User: How can a binder grip the edge of a β-strand where backbone hydrogen bonding groups lie among both hydrophobic and charged side chains? That is the problem at this site on archaeal ribonuclease P protein component 1.

Target: MITPQNITAHEWIGLRVKIAKSTDPTLQGLEGVVRDETMNTFTIETNGKLRQVQKQKTIFRAELPTEKVEVDGSLLRFRPEDRVKKGLRKW

Starting minibinder: QSLADRARDAIRGLRRGDFSGIAVLSPDGSIRMIILLLPDGSQLEFRFPPIRRSERRQTFTFTDNDGRRYRARVRIDPDDLDDIEVEVEDLQ

Backbone model:
Amino acid sequence: MITPQNITAHEWIGLRVKIAKSTDPTLQGLEGVVRDETMNTFTIETNGKLRQVQKQKTIFRAELPTEKVEVDGSLLRFRPEDRVKKGLRKW
Amino acid sequence: QSLADRARDAIRGLRRGDFSGIAVLSPDGSIRMIILLLPDGSQLEFRFPPIRRSERRQTFTFTDNDGRRYRARVRIDPDDLDDIEVEVEDLQ
């Protein structure tokens, strides 16, 4: 289950998000559902259209099951599977 | 730079939109908890009291993911979320 404590090591596909802050003013306030994720980007669906948004220099507000969180996108740079592998590197 | 300075800077940075970490929001959009990611990969959680019954000053201890213990002294103004003071000291 996704939580504020594990969100940086969890997949984001399916999360509803809002761009709380961006260096690109056309992205400010963009709201939608994450449909895909790369190392450096999310693809967010808004009103049936897909938009690619960089992770860096972007603050995302994500809706979790019981709360909302704002996350600095620089903390999400890697794909989910790579973030999980980094947590297992101590093995 | 001390851990307390890093915690204070991170919390103040959140209000300016340049925070590097995770802010957990109350339903009204105010911050109720902040998670700081430290350079060694550990996390610190700072929990704030509910807005209506806020204690203006709190002292508590917490432990990061590596078992290091800290003491936090937090002062908040429930009417001005930008007026937050956080002091964190390493107990070990």

Reply: The starting design pairs its first strand and the preceding loop with the target's K68 to D72, while its second and third strands reach nearby helical residues. All structures and outcomes here are computed, with nothing measured in a lab.

User: What does R16E/I35V/L37S/E45F do in the first trial?

Reply: It scores far below the start. Originally, R16 in the binder's first helix makes a backbone hydrogen bond with target K21. In the sheet, I35 rests on target P4 and Q5, L37 meets target L75, and E45 hydrogen bonds to target Q5. The variant cannot be placed reliably, and no single mutation can be blamed.

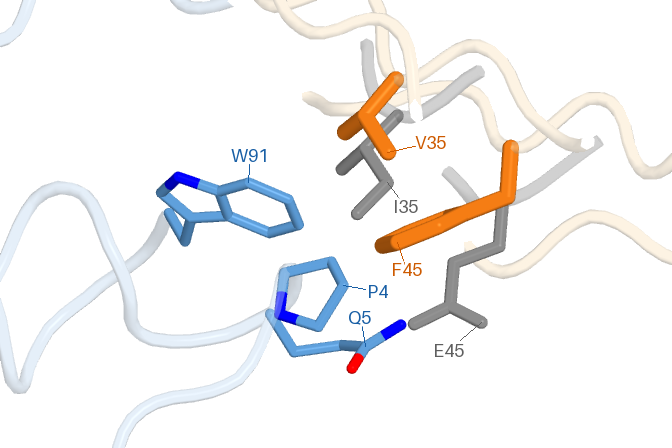
E45F and I35V near target P4, Q5 and W91, with old side chains gray, new ones orange and target residues blue. Dashes in these pictures mark polar contacts in a single prediction; the text goes by what most predictions agree on, which may be fewer bonds.

User: What about V24W, in the first strand?

Reply: Predicted affinity falls sharply. V24 sits against target P4, E67 and V69, where tryptophan is probably too bulky, though no trustworthy pose confirms this.

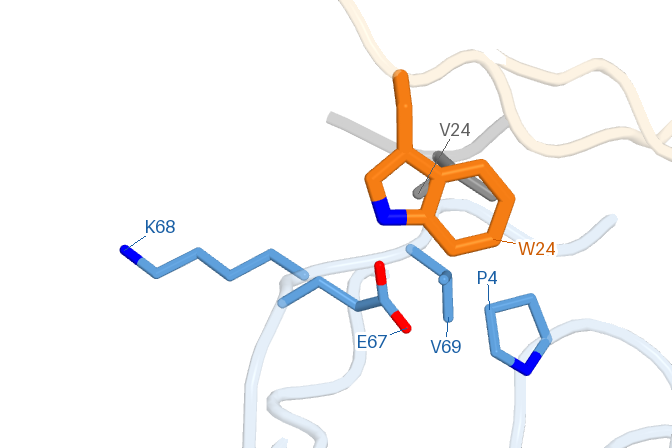
V24W laid onto the earlier pose, beside target P4, E67, K68 and V69.

User: And I22M, on the same strand?

Reply: It is predicted to weaken binding. I22 nestles among target I7, T8, V69 and V71, and with methionine the docking becomes uncertain. Both are hydrophobic, so isoleucine's branched shape may matter.

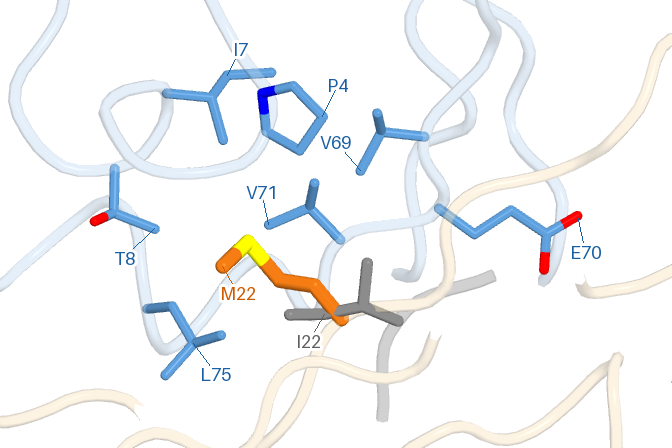
I22M with target P4, I7, T8, V69, E70, V71 and L75.

User: How does G21L fare, in the preceding loop?

Reply: It scores below the start. G21 shares a backbone hydrogen bond with target D72, while the leucine variant has no dependable placement. Having no side chain may let glycine approach closely enough to pair.

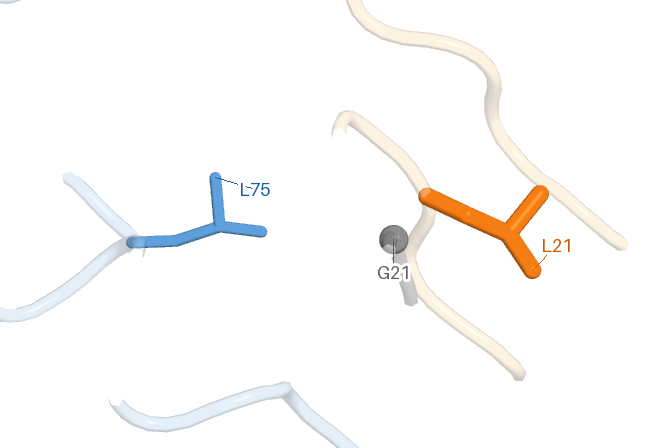
G21L beside target L75.

User: What happens with F19N/I22Y/L25P/Q43R?

Reply: Predicted affinity drops steeply. Besides changing I22, this replaces loop residue F19, which grazes target I59 and D72, and third-strand Q43, which hydrogen bonds to target Q5's backbone. First-strand L25 lies against target R61, K68 and E70 and pairs with K68's backbone. Proline lacks an amide hydrogen and could disrupt that pairing, but the pose is unresolved and the mutations cannot be separated.

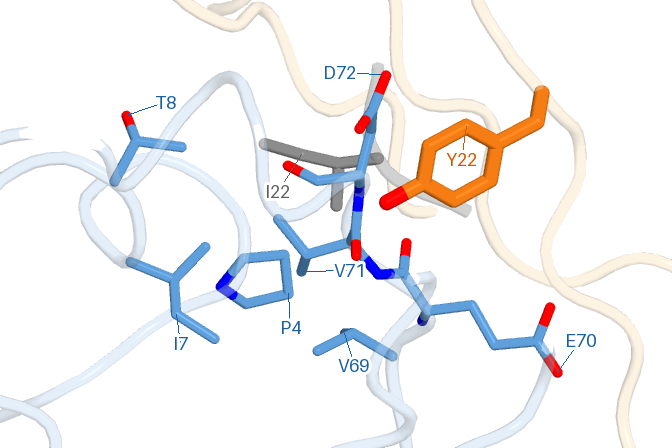
I22Y laid onto the earlier pose, among target residues including I7, T8, V69 and V71.

User: And V24D?

Reply: It scores far below the start. No convincing complex emerges, but aspartate would put a negative charge beside target E67 and against nonpolar P4 and V69, a likely mismatch.

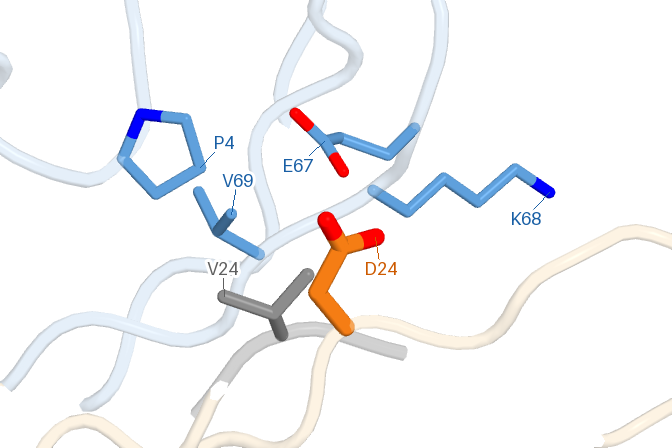
V24D laid onto the earlier pose, near target P4, E67, K68 and V69.

User: What does R69T do, in the binder's fifth strand?

Reply: It is predicted to strengthen binding greatly and gives the new running best. Neither arginine nor threonine here keeps contact with the target. Elsewhere, binder S20 gains a hydrogen bond to target D72, but the contacts do not explain how the mutation produces so large a gain.

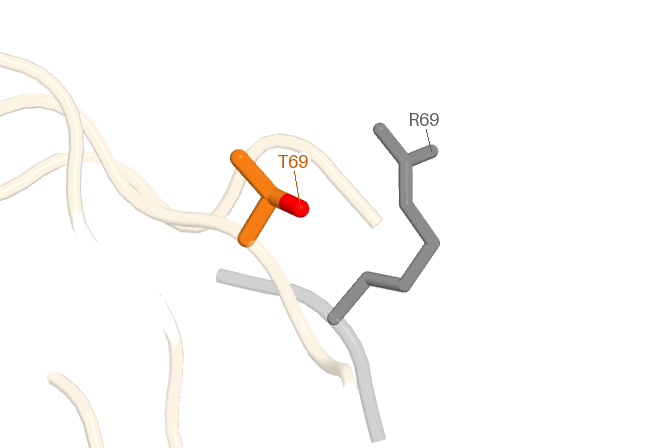
R69T, with the old binder laid onto the new pose and no target residue close enough to draw.

User: What about adding R6I/R15F/S20T/L37P?

Reply: Predicted affinity rises, and all four mutations join R69T in the running best. Second-strand P37 lies against target L75, which L37 no longer steadily touches in the R69T design. Loop residue T20 keeps serine's hydrogen bond to target D72, and binder helix positions 6 and 15 make no lasting contact before or after. The proline contact may help, but it is not tested alone.

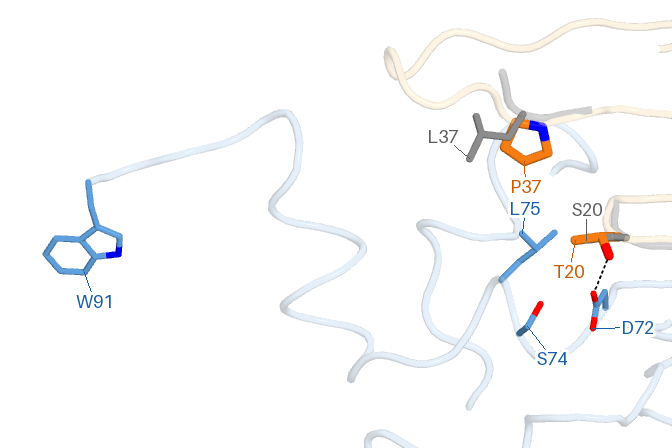
S20T and L37P with target D72, S74, L75 and W91.

User: How does A23D/R32Q/I35V/E45V compare with that design?

Reply: It scores far lower. First-strand D23 keeps alanine's backbone bond to target E70 but brings two negative charges together. Second-strand R32's salt bridge to target E67 disappears, as does E45's bond to target Q5, and the shorter V35 only brushes target P4. Repulsion and lost contacts plausibly add up.

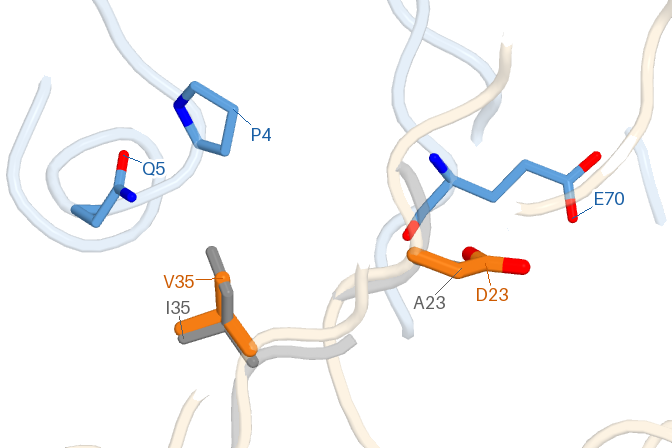
A23D and I35V with target P4, Q5 and E70.

User: And D18Y/A23F/L25K/P37L?

Reply: This is predicted to weaken binding greatly. Several contacts appear: F23 leans on target E70, K25 forms a salt bridge with it, and L37 reaches target T8 and W91 as well as L75. Loop residue Y18 remains marginal. However, L25's packing against target R61 and K68 is gone, as is V24's against target V69, and these losses may outweigh the additions.

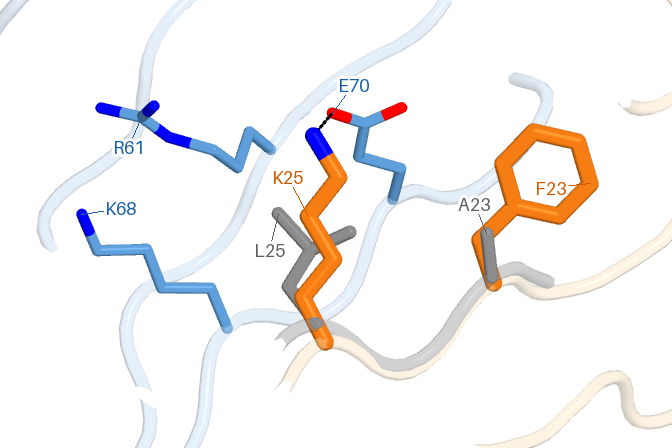
L25K and A23F with target R61, K68 and E70.

User: What comes of R16W/T20Y/I22F/I35M?

Reply: Predicted affinity falls a long way. In the running best, R16 skims target K21, T20 bonds to target D72, and both isoleucines supply hydrophobic packing. Phenylalanine might crowd the patch around target V71, but with several mutations and an uncertain pose, that is conjecture.

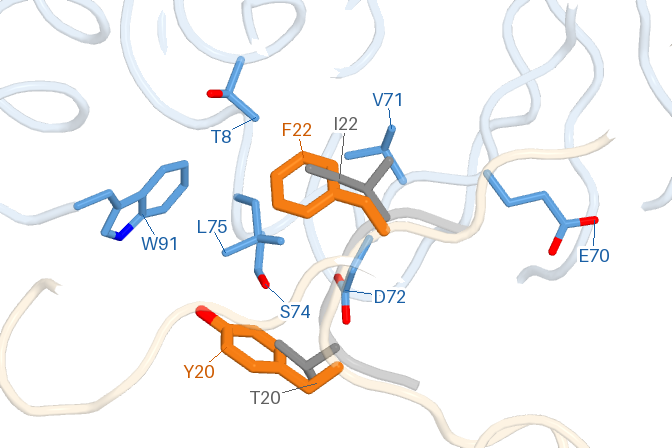
I22F and T20Y with target T8, E70, V71, D72, S74, L75 and W91.

User: What about V24Q?

Reply: It scores below the running best. Glutamine still touches target P4 and E67 and adds a hydrogen bond to E67, while binder I22 gains contact with target L75. But the packing on target V69 and R32's salt bridge are lost. Together with the tryptophan and aspartate results, this suggests a preference for a compact, nonpolar side chain.

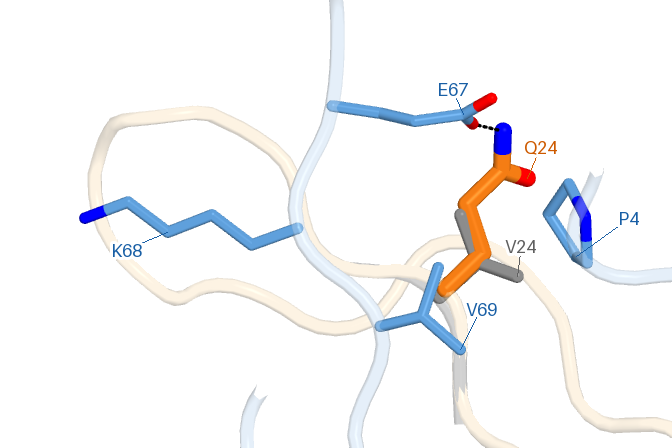
V24Q with target P4, E67, K68 and V69.

User: And G21H?

Reply: Predicted affinity falls. Histidine loses the backbone bond to target D72 and only grazes that region. Binder F19 gains packing on target I59, but V24 loses target V69. As with leucine, a side chain here seems to hinder close pairing.

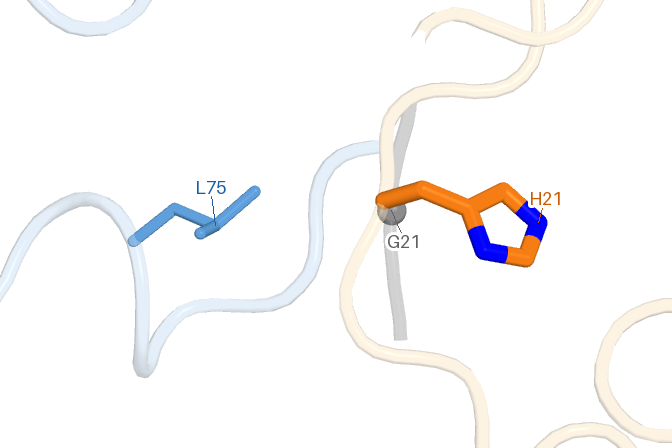
G21H beside target L75.

User: How does I22M/A23H/L25Q/R32M fare?

Reply: It scores far below the running best. H23 and Q25 keep their backbone bonds, and both contact target E70. Yet M22 loses target I7 and V69, Q25 gives up leucine's packing, and M32 cannot form the salt bridge. V24 also loses target V69. Strand pairing alone appears insufficient.

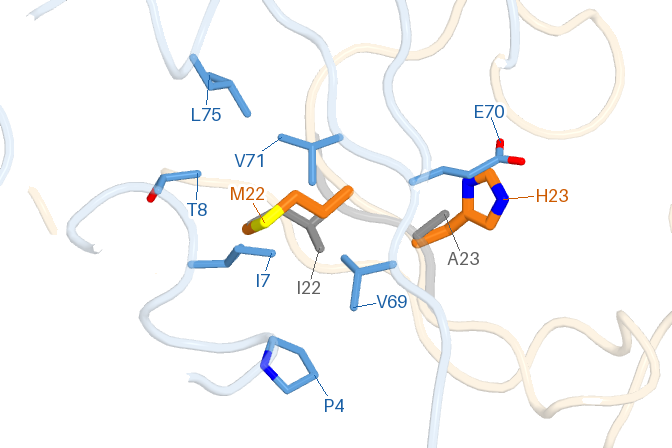
I22M and A23H among target residues including I7, T8, V69, E70 and V71.

User: What does D18A/R52S/T61E/I76V do?

Reply: Predicted affinity is essentially unchanged, so the running best stays. Only D18's faint contact with target K21 is lost. Binder positions 52, in a loop, and 61 and 76, in the fourth and fifth strands, have no persistent target contact either way, which fits the outcome.

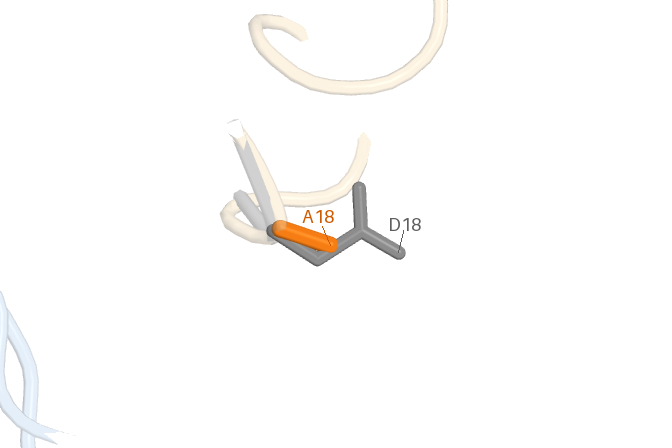
D18A, with no target residue close enough to draw.

User: And R16H/F19K/T20Y/I35M?

Reply: It is predicted to weaken binding. H16 and K19 gain backbone hydrogen bonds with target K21 and D72, respectively, and Y20 trades target D72 for I59 and E70. M35 retains isoleucine's partners, while K19 reaches target R89 and binder L36 reaches target W91. Against that, binder G17 loses its bond to target K21, and Q43 and E45 lose theirs to target Q5. The new contacts apparently fail to compensate.

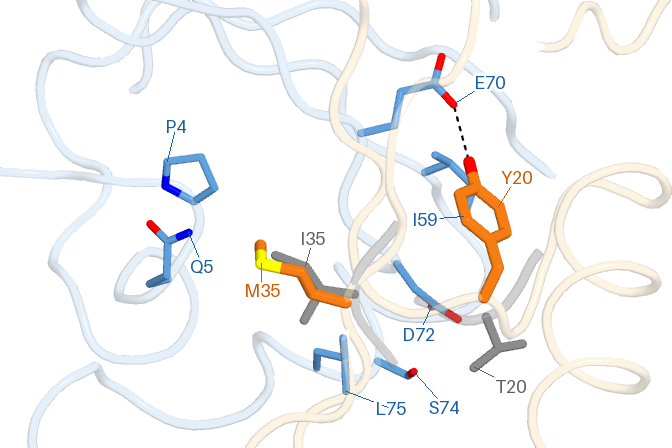
T20Y and I35M with target P4, Q5, I59, E70, D72, S74 and L75.

User: Which design comes out best overall?

Reply: The one carrying R6I/R15F/S20T/L37P/R69T, which scores far above the start and has a confidently predicted interface.

Its sequence: QSLADIARDAIRGLFRGDFTGIAVLSPDGSIRMIILPLPDGSQLEFRFPPIRRSERRQTFTFTDNDGRTYRARVRIDPDDLDDIEVEVEDLQ

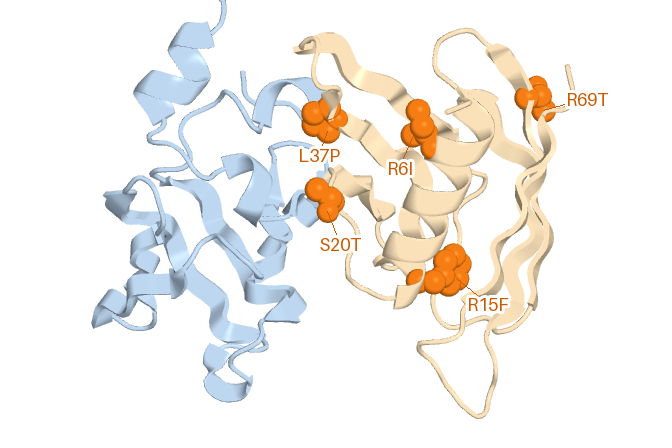
The final complex, with the target pale blue, the binder pale orange and side chains that differ from the start as orange spheres.

User: What does this target want from a binder?

Reply: The predictions favor backbone pairing from binder G21, A23 and L25 to target D72, E70 and K68, supported by aliphatic side chains. I22 covers target I7, T8, V69 and V71, V24 fits against target P4 and V69, and L25 lies along target R61, K68 and E70. Single mutations give the clearest support for keeping G21, I22 and V24.

Around this core, the evidence comes from combined mutations. The favored design has nonpolar I35 and P37 against target P4 and L75, a small hydroxyl side chain at binder position 20 for target D72, positive R32 for target E67, and polar Q43 and E45 for target Q5. It also keeps binder T69, whose benefit appears indirect.

The predictions argue against adding a side chain at binder position 21, reshaping I22, or putting bulk or polarity at 24. More tentatively, they disfavor an acid beside target E70, proline in the pairing strand, and giving up hydrophobic packing for extra polar contacts.